The target is copper resistance protein C from Gammaproteobacteria, with this sequence: MSARKLLSAALLVLVSPLAMAHAHLTHPVPAADASVAAPAQVSLGFSEAIEVGFSKVTLTAAGGEPVALQPLASAVDDRKTLVVKPAAPLAAGRYTVHWQVVSVDTHKSAGEYRFTVSP

The starting design is a 91-residue minibinder: LSLAKRIVVLVFLIQMADIAKRLKDVQEILEEVYNEKIERVRKKKGVSEKEKERMKREVKREHDRIVSRLLRVLEKDAKHTIHVSLTLFFQ

Backbone model:
Amino acid sequence: MSARKLLSAALLVLVSPLAMAHAHLTHPVPAADASVAAPAQVSLGFSEAIEVGFSKVTLTAAGGEPVALQPLASAVDDRKTLVVKPAAPLAAGRYTVHWQVVSVDTHKSAGEYRFTVSP
Amino acid sequence: LSLAKRIVVLVFLIQMADIAKRLKDVQEILEEVYNEKIERVRKKKGVSEKEKERMKREVKREHDRIVSRLLRVLEKDAKHTIHVSLTLFFQ
Repeated sequence: MSARKLLSAALLVLVSPLAMAHAHLTHPVPAADASVAAPAQVSLGFSEAIEVGFSKVTLTAAGGEPVALQPLASAVDDRKTLVVKPAAPLAAGRYTVHWQVVSVDTHKSAGEYRFTVSP
Repeated sequence: LSLAKRIVVLVFLIQMADIAKRLKDVQEILEEVYNEKIERVRKKKGVSEKEKERMKREVKREHDRIVSRLLRVLEKDAKHTIHVSLTLFFQ
């Protein structure tokens, strides 16, 4: 392959959709593995803007019981941050956050992390 | 086919497979989330059937707007991939 054709092939890879990064969780609040007083909300900061309408965030207590949540929303003036509010105050215990998001560039990513509500 | 052209074809196929997967993911998530929102409206208490119908229309309108935006992103990516691949293959 000529040098010009190798450069052209490399350019194709560089401008391709496969080179685009998937959204990653970068700033959970409460932080992963943190122990905090009962938070009024859980926020998830991502590396990219998120389509909240195609995204899901759920919360389960230590026994596996689902936690009732208000509808998922984007943070005010920050499309990279999702906010979910419990329907009722969180009891002390360990919680698992499950997230599945679609970035504005149409890539899906998912993950989970945990935090603890202290007595 | 030359090695260079075989590489262009392979990269093109991988890129189109990624676009197809993203389309499938959007369609699956779209249906799941839409159905959940519609069911939430259907189960609301203390809301008239006429008001529920208005709420469902609003859910559909917002949903269709987001779908159209995401499909335009996928379309743009597909057109770009096709254009670049054809340019490289025939240079």

The site centres on target Phe54, with target Glu51 and Lys56 nearby and a neighbouring stretch of strand and loop running from target Val102 to Lys108. The binder meets this surface with two helices, which also reach the target's N-terminal segment. Residues below belong to the binder unless marked as the target's.

Every structure here is predicted, and every binding outcome is computed from those structures rather than measured. Each round compares a variant with the reference, the best design so far, which is initially the starting design.

Round 1 combines p.Asp25His, p.Lys37Gln and p.Gln91Thr. With the reference as the baseline, they lower predicted affinity. In the reference, Asp25 and Lys37 on helix 1 only graze target Lys108 and Gly53, respectively, while the terminal Gln91 rests against target Lys5. The variant cannot be placed reliably on the target, so contacts do not explain the decline.

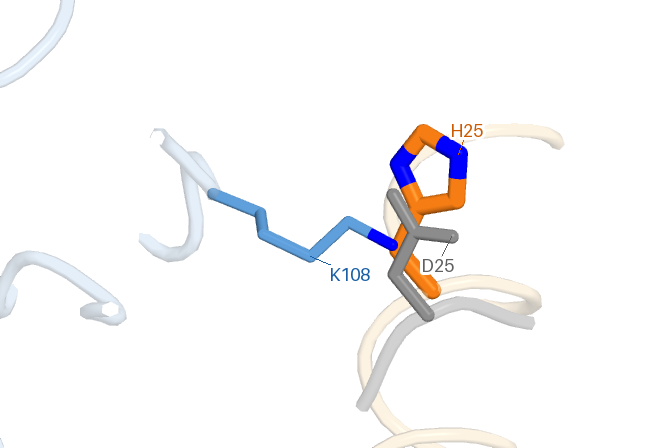
The p.Asp25His substitution beside target Lys108, with the old side chain gray, the new one orange and the target blue. Throughout, dashed lines are the polar contacts of just the one model drawn; the description keeps to bonds found in a majority of the models.

Round 2 tries p.Ile29Met and p.Val67Ala. Of the two designs, the better predicted binder is the variant, by far. On helix 1, Ile29 touches target Phe54, Val102 and Lys108; Met29 keeps these and adds target Ser55, Lys56 and Gln100. On helix 2, the smaller Ala67 still meets target Phe54, and elsewhere Val26 settles against target Phe54 and Thr106. Methionine's longer, flexible chain plausibly follows this surface better, though neither substitution is tested alone. Both are carried forward in the new reference.

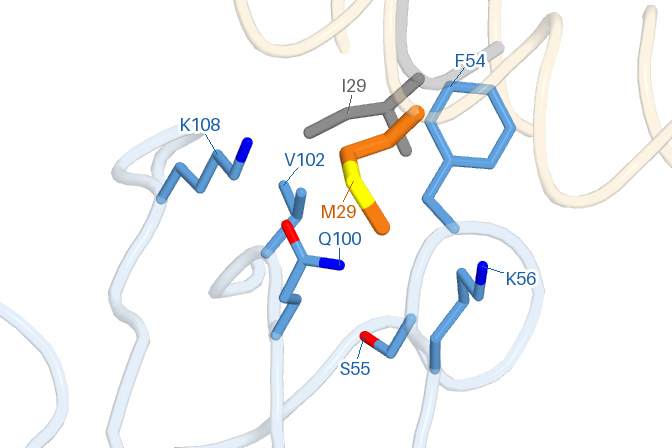
The p.Ile29Met substitution among target Phe54, Ser55, Lys56, Gln100, Val102 and Lys108.

Round 3 introduces p.Val33Met, p.Ile66Asn and p.Val73Tyr. The variant is expected to gain affinity. On helix 1, Met33 adds target Ser55 to valine's contact with target Phe54. On helix 2, Ile66 lies against target Glu51 and Phe54, whereas Asn66 keeps the ring contact and hydrogen-bonds to the backbone of target Gly53. Val73 touches target Asp105 and Thr106; Tyr73 spans target Glu51, Phe54 and Thr106, hydrogen-bonding to the glutamate.

Elsewhere, Asp18 gains a hydrogen bond to target His107, while Met29 leaves target Phe54 and Val102. Pairing polar groups around a hydrophobic centre may account for the net gain. All three substitutions join the reference.

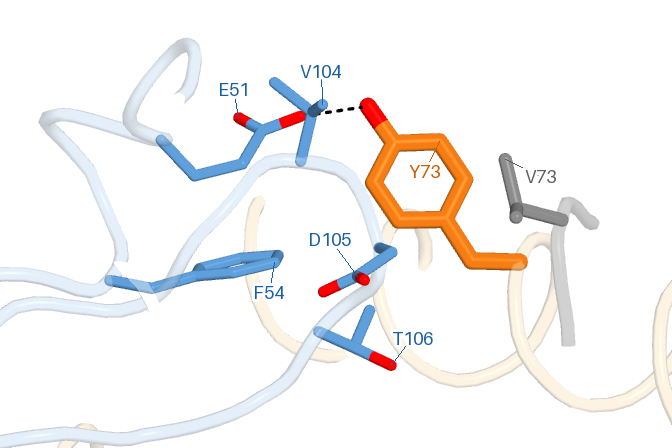
The p.Val73Tyr substitution near target Glu51, Phe54, Asp105 and Thr106.

Round 4 scores p.Glu32Ile, p.Asn66Ile and p.Tyr73Val, and the computed verdict is detrimental. Position 32 on helix 1 makes no lasting contact with either side chain. The two reversions restore their earlier packing but surrender the hydrogen bonds to target Gly53 and Glu51, which supports the idea that nonpolar contact alone serves this edge less well.

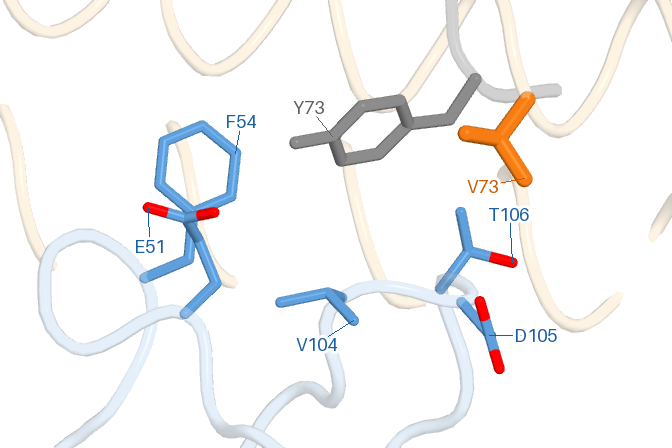
The p.Tyr73Val substitution near target Glu51, Phe54, Asp105 and Thr106.

Round 5 pairs p.Glu36Val with p.Leu88Phe. Predicted affinity shows a steep decline from the reference. Glu36 on helix 1 forms a salt bridge with target Lys56, which the short, uncharged valine cannot replace. On helix 2, Phe88 reaches target Ser8 and Leu12 where leucine has no stable partner, but this extra packing apparently fails to compensate.

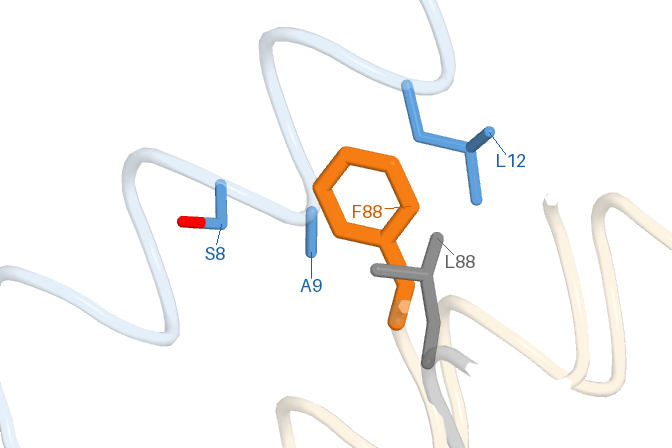
The p.Leu88Phe substitution beside target Ser8, Ala9 and Leu12.

Round 6 brings p.Gln15Asn, p.Arg22Asp and p.Met33Leu to helix 1. Against the reference, they sharply lower modelled affinity. Arg22 hydrogen-bonds to target Thr106 and the backbone of target Asp105 while leaning on target His107; Asp22 manages only a hydrogen bond to that histidine. Asn15 picks up target Pro17, and Leu33 adds target Lys56 to methionine's contacts, leaving the lost arginine as the likeliest cause.

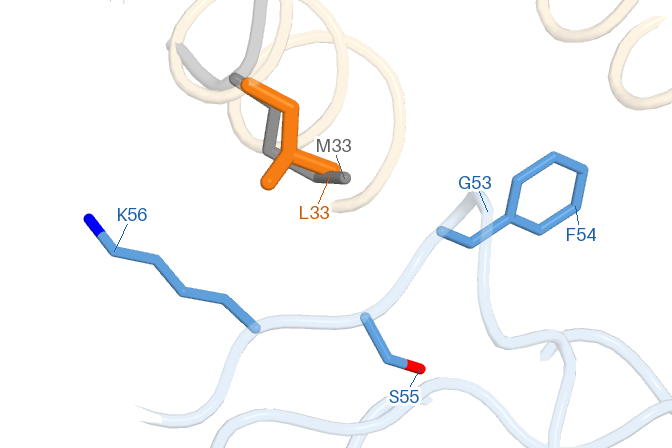
The p.Met33Leu substitution alongside target Gly53, Phe54, Ser55 and Lys56.

Round 7 tests p.Asp18Leu and p.Asn66Ile. Between variant and reference, the prediction strongly prefers the reference. Hydrocarbon side chains cannot form the hydrogen bonds that Asp18 on helix 1 makes with target His107 and Asn66 makes with target Gly53. That explanation remains tentative, because the variant has no dependable modelled position.

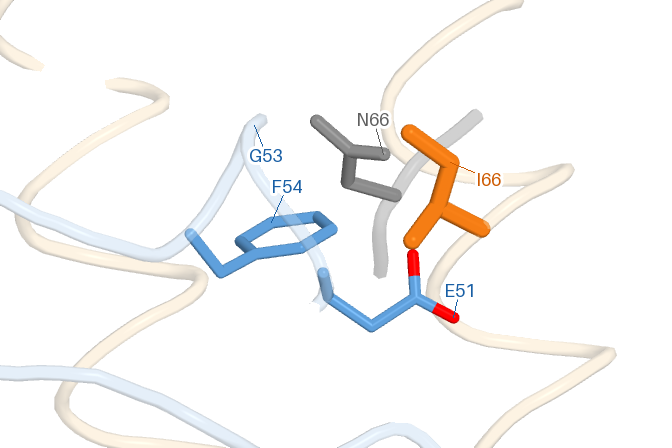
The p.Asn66Ile substitution near target Glu51, Gly53 and Phe54.

Round 8 makes p.Asp18Ser and p.Leu74Lys. The variant is expected to lose affinity. The shorter Ser18 no longer engages target His107, and Lys74 on helix 2 gives up leucine's contact with target Thr106. A charged side chain is probably a poor replacement for nonpolar packing there, although either loss could matter.

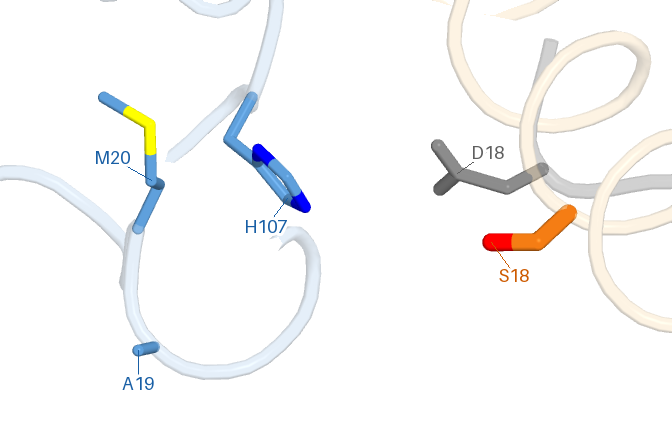
The p.Asp18Ser substitution beside target Ala19, Met20 and His107.

Round 9 evaluates p.Met29Trp and p.Glu36Asp, with a computed verdict of strongly detrimental. Trp29 keeps target Gln100 and Lys108 but exchanges target Ser55 for target Val101 and Val102. Asp36 retains the salt bridge to target Lys56. These contacts do not explain so large a drop. The bulkier ring or shorter acid may disturb the wider fit, since Asp18 loses its bond to target His107 and Met33 leaves target Ser55.

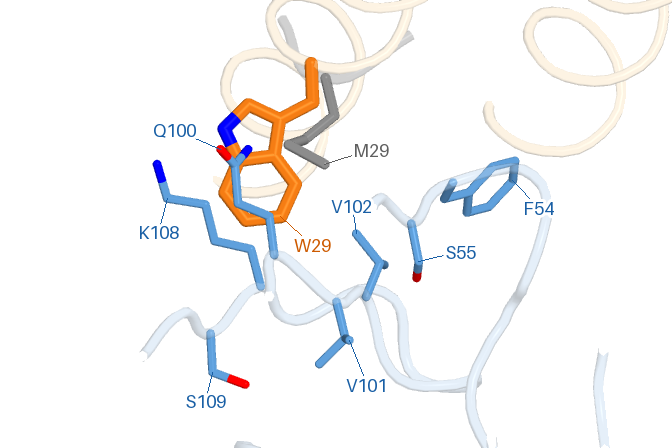
The p.Met29Trp substitution among target Ser55, Gln100, Val101, Val102 and Lys108.

Round 10 places p.Gln15Ala and p.Leu30Ile on helix 1. Modelled affinity registers a decline from the reference. Position 15 contributes little contact either way, and Ile30 meets target Phe54 as leucine does. However, the binder shifts, and Tyr73 trades its hydrogen bond with target Glu51 for one with the backbone of target Val104. Isoleucine branches closer to the backbone, which may alter how the helix sits.

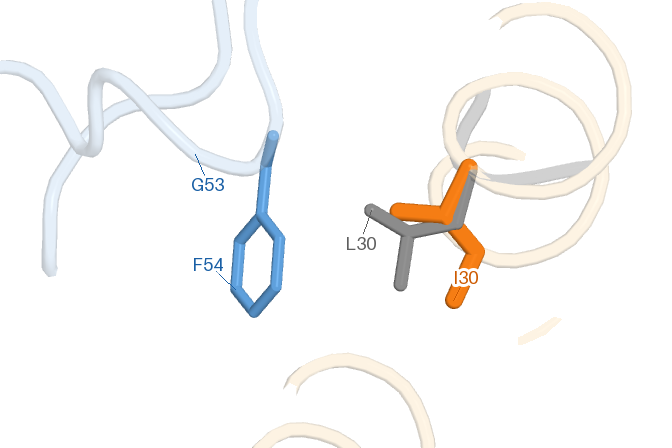
The p.Leu30Ile substitution next to target Gly53 and Phe54.

Round 11 combines p.Val11Met, p.Asp18Thr and p.Arg22Asn. Relative to the reference, they greatly reduce predicted affinity. Met11 on helix 1 preserves valine's contact with target Val13. Thr18 merely brushes target Leu18, and Asn22 scarcely reaches target Thr106 and His107. Both positions lose their hydrogen bonds, suggesting that polarity is insufficient without suitable length and geometry.

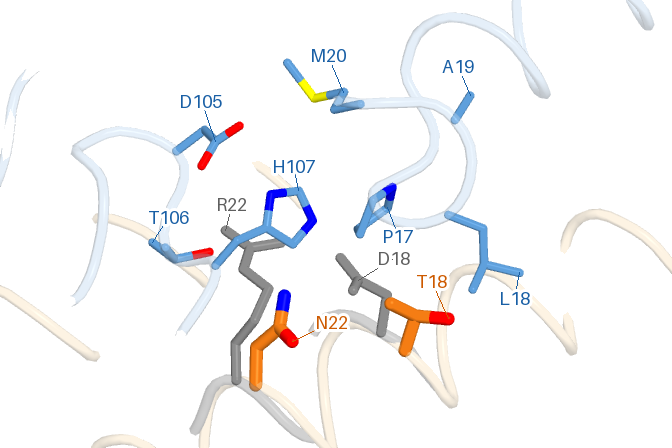
The p.Arg22Asn and p.Asp18Thr substitutions near target Leu18, Asp105, Thr106 and His107.

Round 12 tries p.Ala4Val, p.Val26Leu and p.Gln91Glu. Of the two designs, the reference is much the better predicted binder. The chain ends, previously almost free, gain contacts: Val4 touches target Lys5 and Leu6, and Glu91 makes a backbone hydrogen bond with target Lys5. On helix 1, though, Leu26 loses valine's hold on target Phe54 and Val102, and Asn66 parts from target Gly53. Peripheral gains seem unable to offset a poorer central fit.

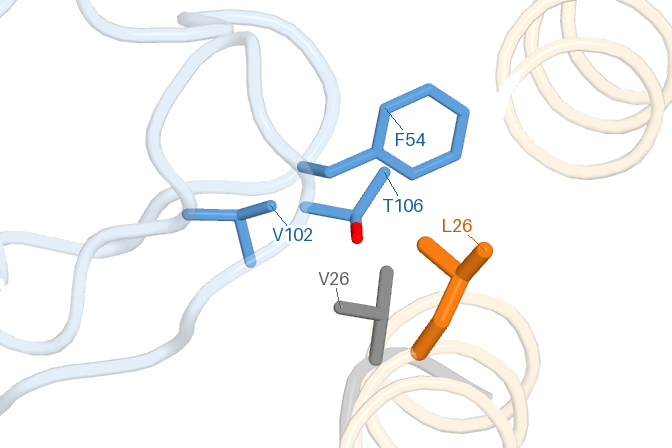
The p.Val26Leu substitution near target Phe54, Val102 and Thr106.

Round 13 introduces p.Asp25Glu, p.Asn66Tyr and p.Gln91Ser. The variant is predicted to lose a great deal of affinity. In the reference, Asp25 rests on target Lys108, Asn66 binds the backbone of target Gly53, and Gln91 has no regular partner. Tyrosine might be too large for so close an approach to the backbone, but the modelled complex is too uncertain to tell.

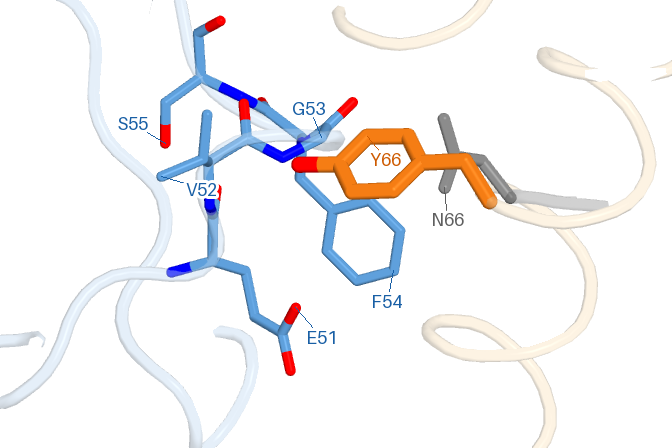
The p.Asn66Tyr substitution, overlaid on the reference pose, near target Glu51, Gly53 and Phe54.

Round 14 scores p.Asp18Tyr and p.Leu74Asp, and the predicted effect is severely detrimental. Tyr18 keeps a hydrogen bond to target His107 and also touches target Pro17, whereas Asp74 loses leucine's contact with target Thr106. Both charges have now accompanied a decline at position 74, suggesting a nonpolar preference, though position 18 changes each time too.

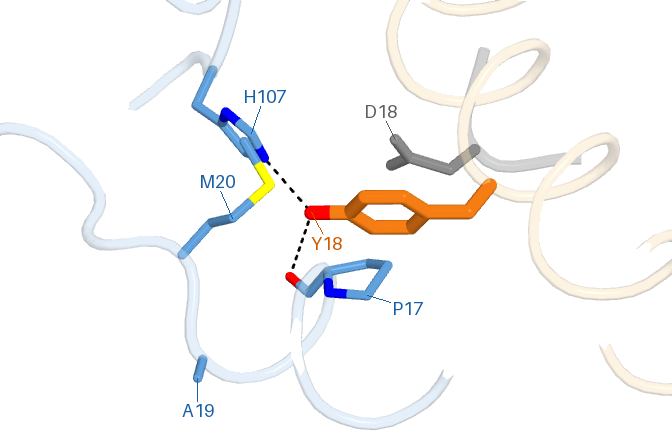
The p.Asp18Tyr substitution beside target Pro17, Ala19, Met20 and His107.

Round 15 pairs p.Met33Val with p.Leu70Met. Computed affinity falls below that of the reference. Val33 keeps target Phe54 but swaps target Ser55 for target Gly53. On helix 2, Met70 adds target Glu51 and Thr106 to leucine's contact with target Phe54. Meanwhile, the Glu36 salt bridge and the Asn66 hydrogen bond disappear, which may outweigh the added packing.

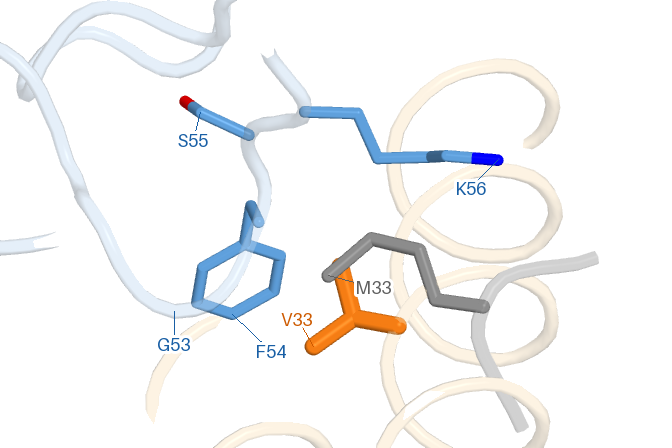
The p.Met33Val substitution alongside target Gly53, Phe54, Ser55 and Lys56.

Round 16 makes p.Arg22Asn, p.Met29Tyr and p.Glu36Tyr. Taking the reference as the baseline, they lower expected affinity by a wide margin. They replace the arginine bonded to target Asp105 and Thr106, the methionine spanning target Ser55, Gln100 and Lys108, and the acid paired with target Lys56. No trustworthy arrangement emerges, perhaps because helix 1 loses several anchors together.

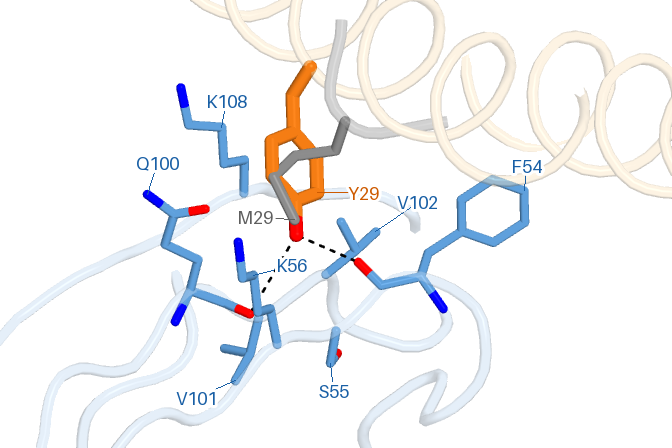
The p.Met29Tyr substitution among target Phe54, Ser55, Gln100, Val102 and Lys108.

Round 17 tests p.Arg22Glu and p.Glu36Asp. Between this variant and the reference, the far stronger predicted binder is the reference. Glu22 puts a negative charge where arginine approaches target Asp105, and Asp36 shortens the partner of target Lys56. Repulsion and reduced reach are plausible, but the variant's placement is too doubtful to reveal its contacts.

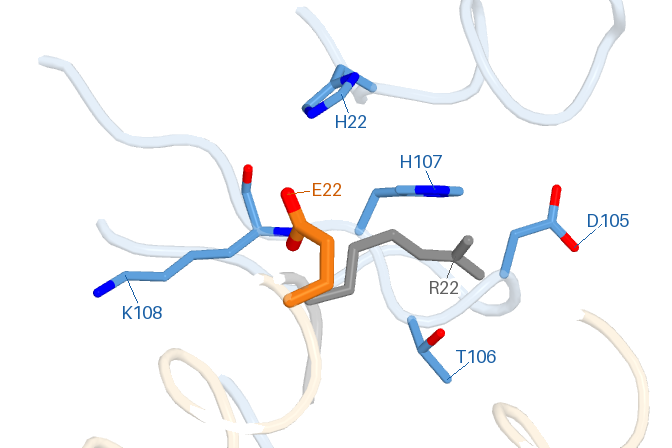
The p.Arg22Glu substitution near target Asp105, Thr106, His107 and Lys108.

Round 18 combines p.Arg22Tyr, p.Met29Trp and p.Met33Asn. The variant is expected to lose affinity heavily. It yields no reliable complex, so only the old contacts offer clues. Tyrosine is unlikely to reproduce arginine's bonds to target Asp105 and Thr106, tryptophan puts a rigid ring beside target Gln100, and asparagine offers target Phe54 less nonpolar surface.

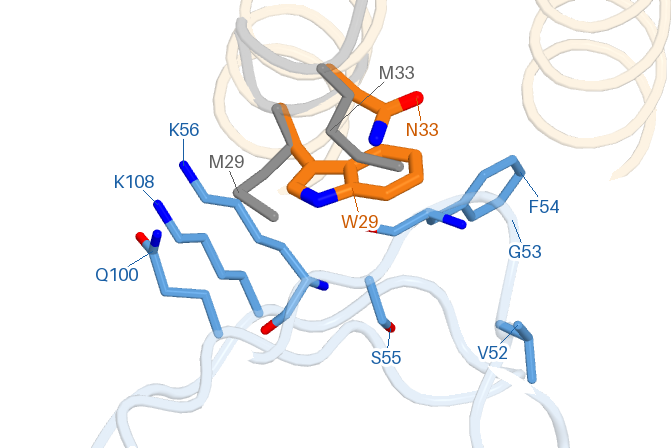
The p.Met29Trp and p.Met33Asn substitutions, overlaid on the reference pose, near target Phe54, Ser55, Gln100 and Lys108.

The best design overall is the round 3 variant, carrying p.Ile29Met, p.Val33Met, p.Ile66Asn, p.Val67Ala and p.Val73Tyr. It ranks far above the start in predicted binding, and its interface is modelled with confidence. Its sequence is: LSLAKRIVVLVFLIQMADIAKRLKDVQEMLEEMYNEKIERVRKKKGVSEKEKERMKREVKREHDRNASRLLRYLEKDAKHTIHVSLTLFFQ

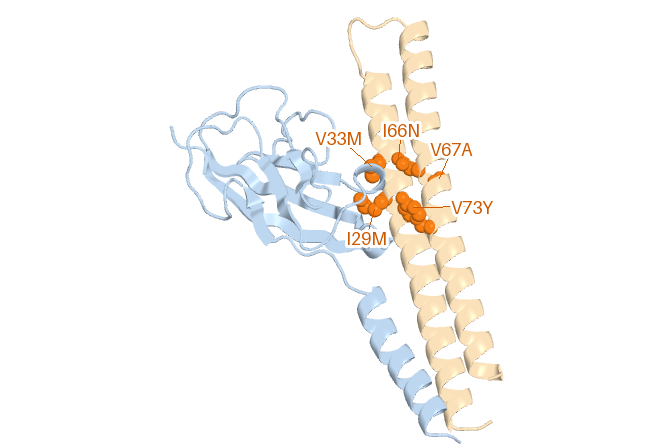
The whole final complex, with the target pale blue, the binder pale orange and side chains that differ from the start as orange spheres.

For this target, the predictions favor a closely fitted nonpolar cradle around target Phe54, built from Val26, Leu30, Met33 and Leu70. Beside it, they favor a flexible methionine at position 29, reaching target Ser55, Gln100 and Lys108, and a nonpolar leucine at position 74 against target Thr106. Because substitutions always come in groups here, each single-position preference is an inference.

Around that centre, the predictions favor polar side chains with matching reach: Arg22 for the target's Asp105 backbone and Thr106, Asp18 for target His107, Asn66 for the backbone of target Gly53, and Tyr73 for target Glu51. Salt bridges from Glu36 to target Lys56 and from Arg69 to target Glu51 complete the rim.

They disfavor designs that replace Arg22, shorten or neutralize Glu36, put large rings at positions 29 or 66, or charge position 74. Even conservative swaps at positions 26 and 30 warrant caution, as does any added contact with the target's N-terminal segment that comes with the loss of central packing or polar bonds.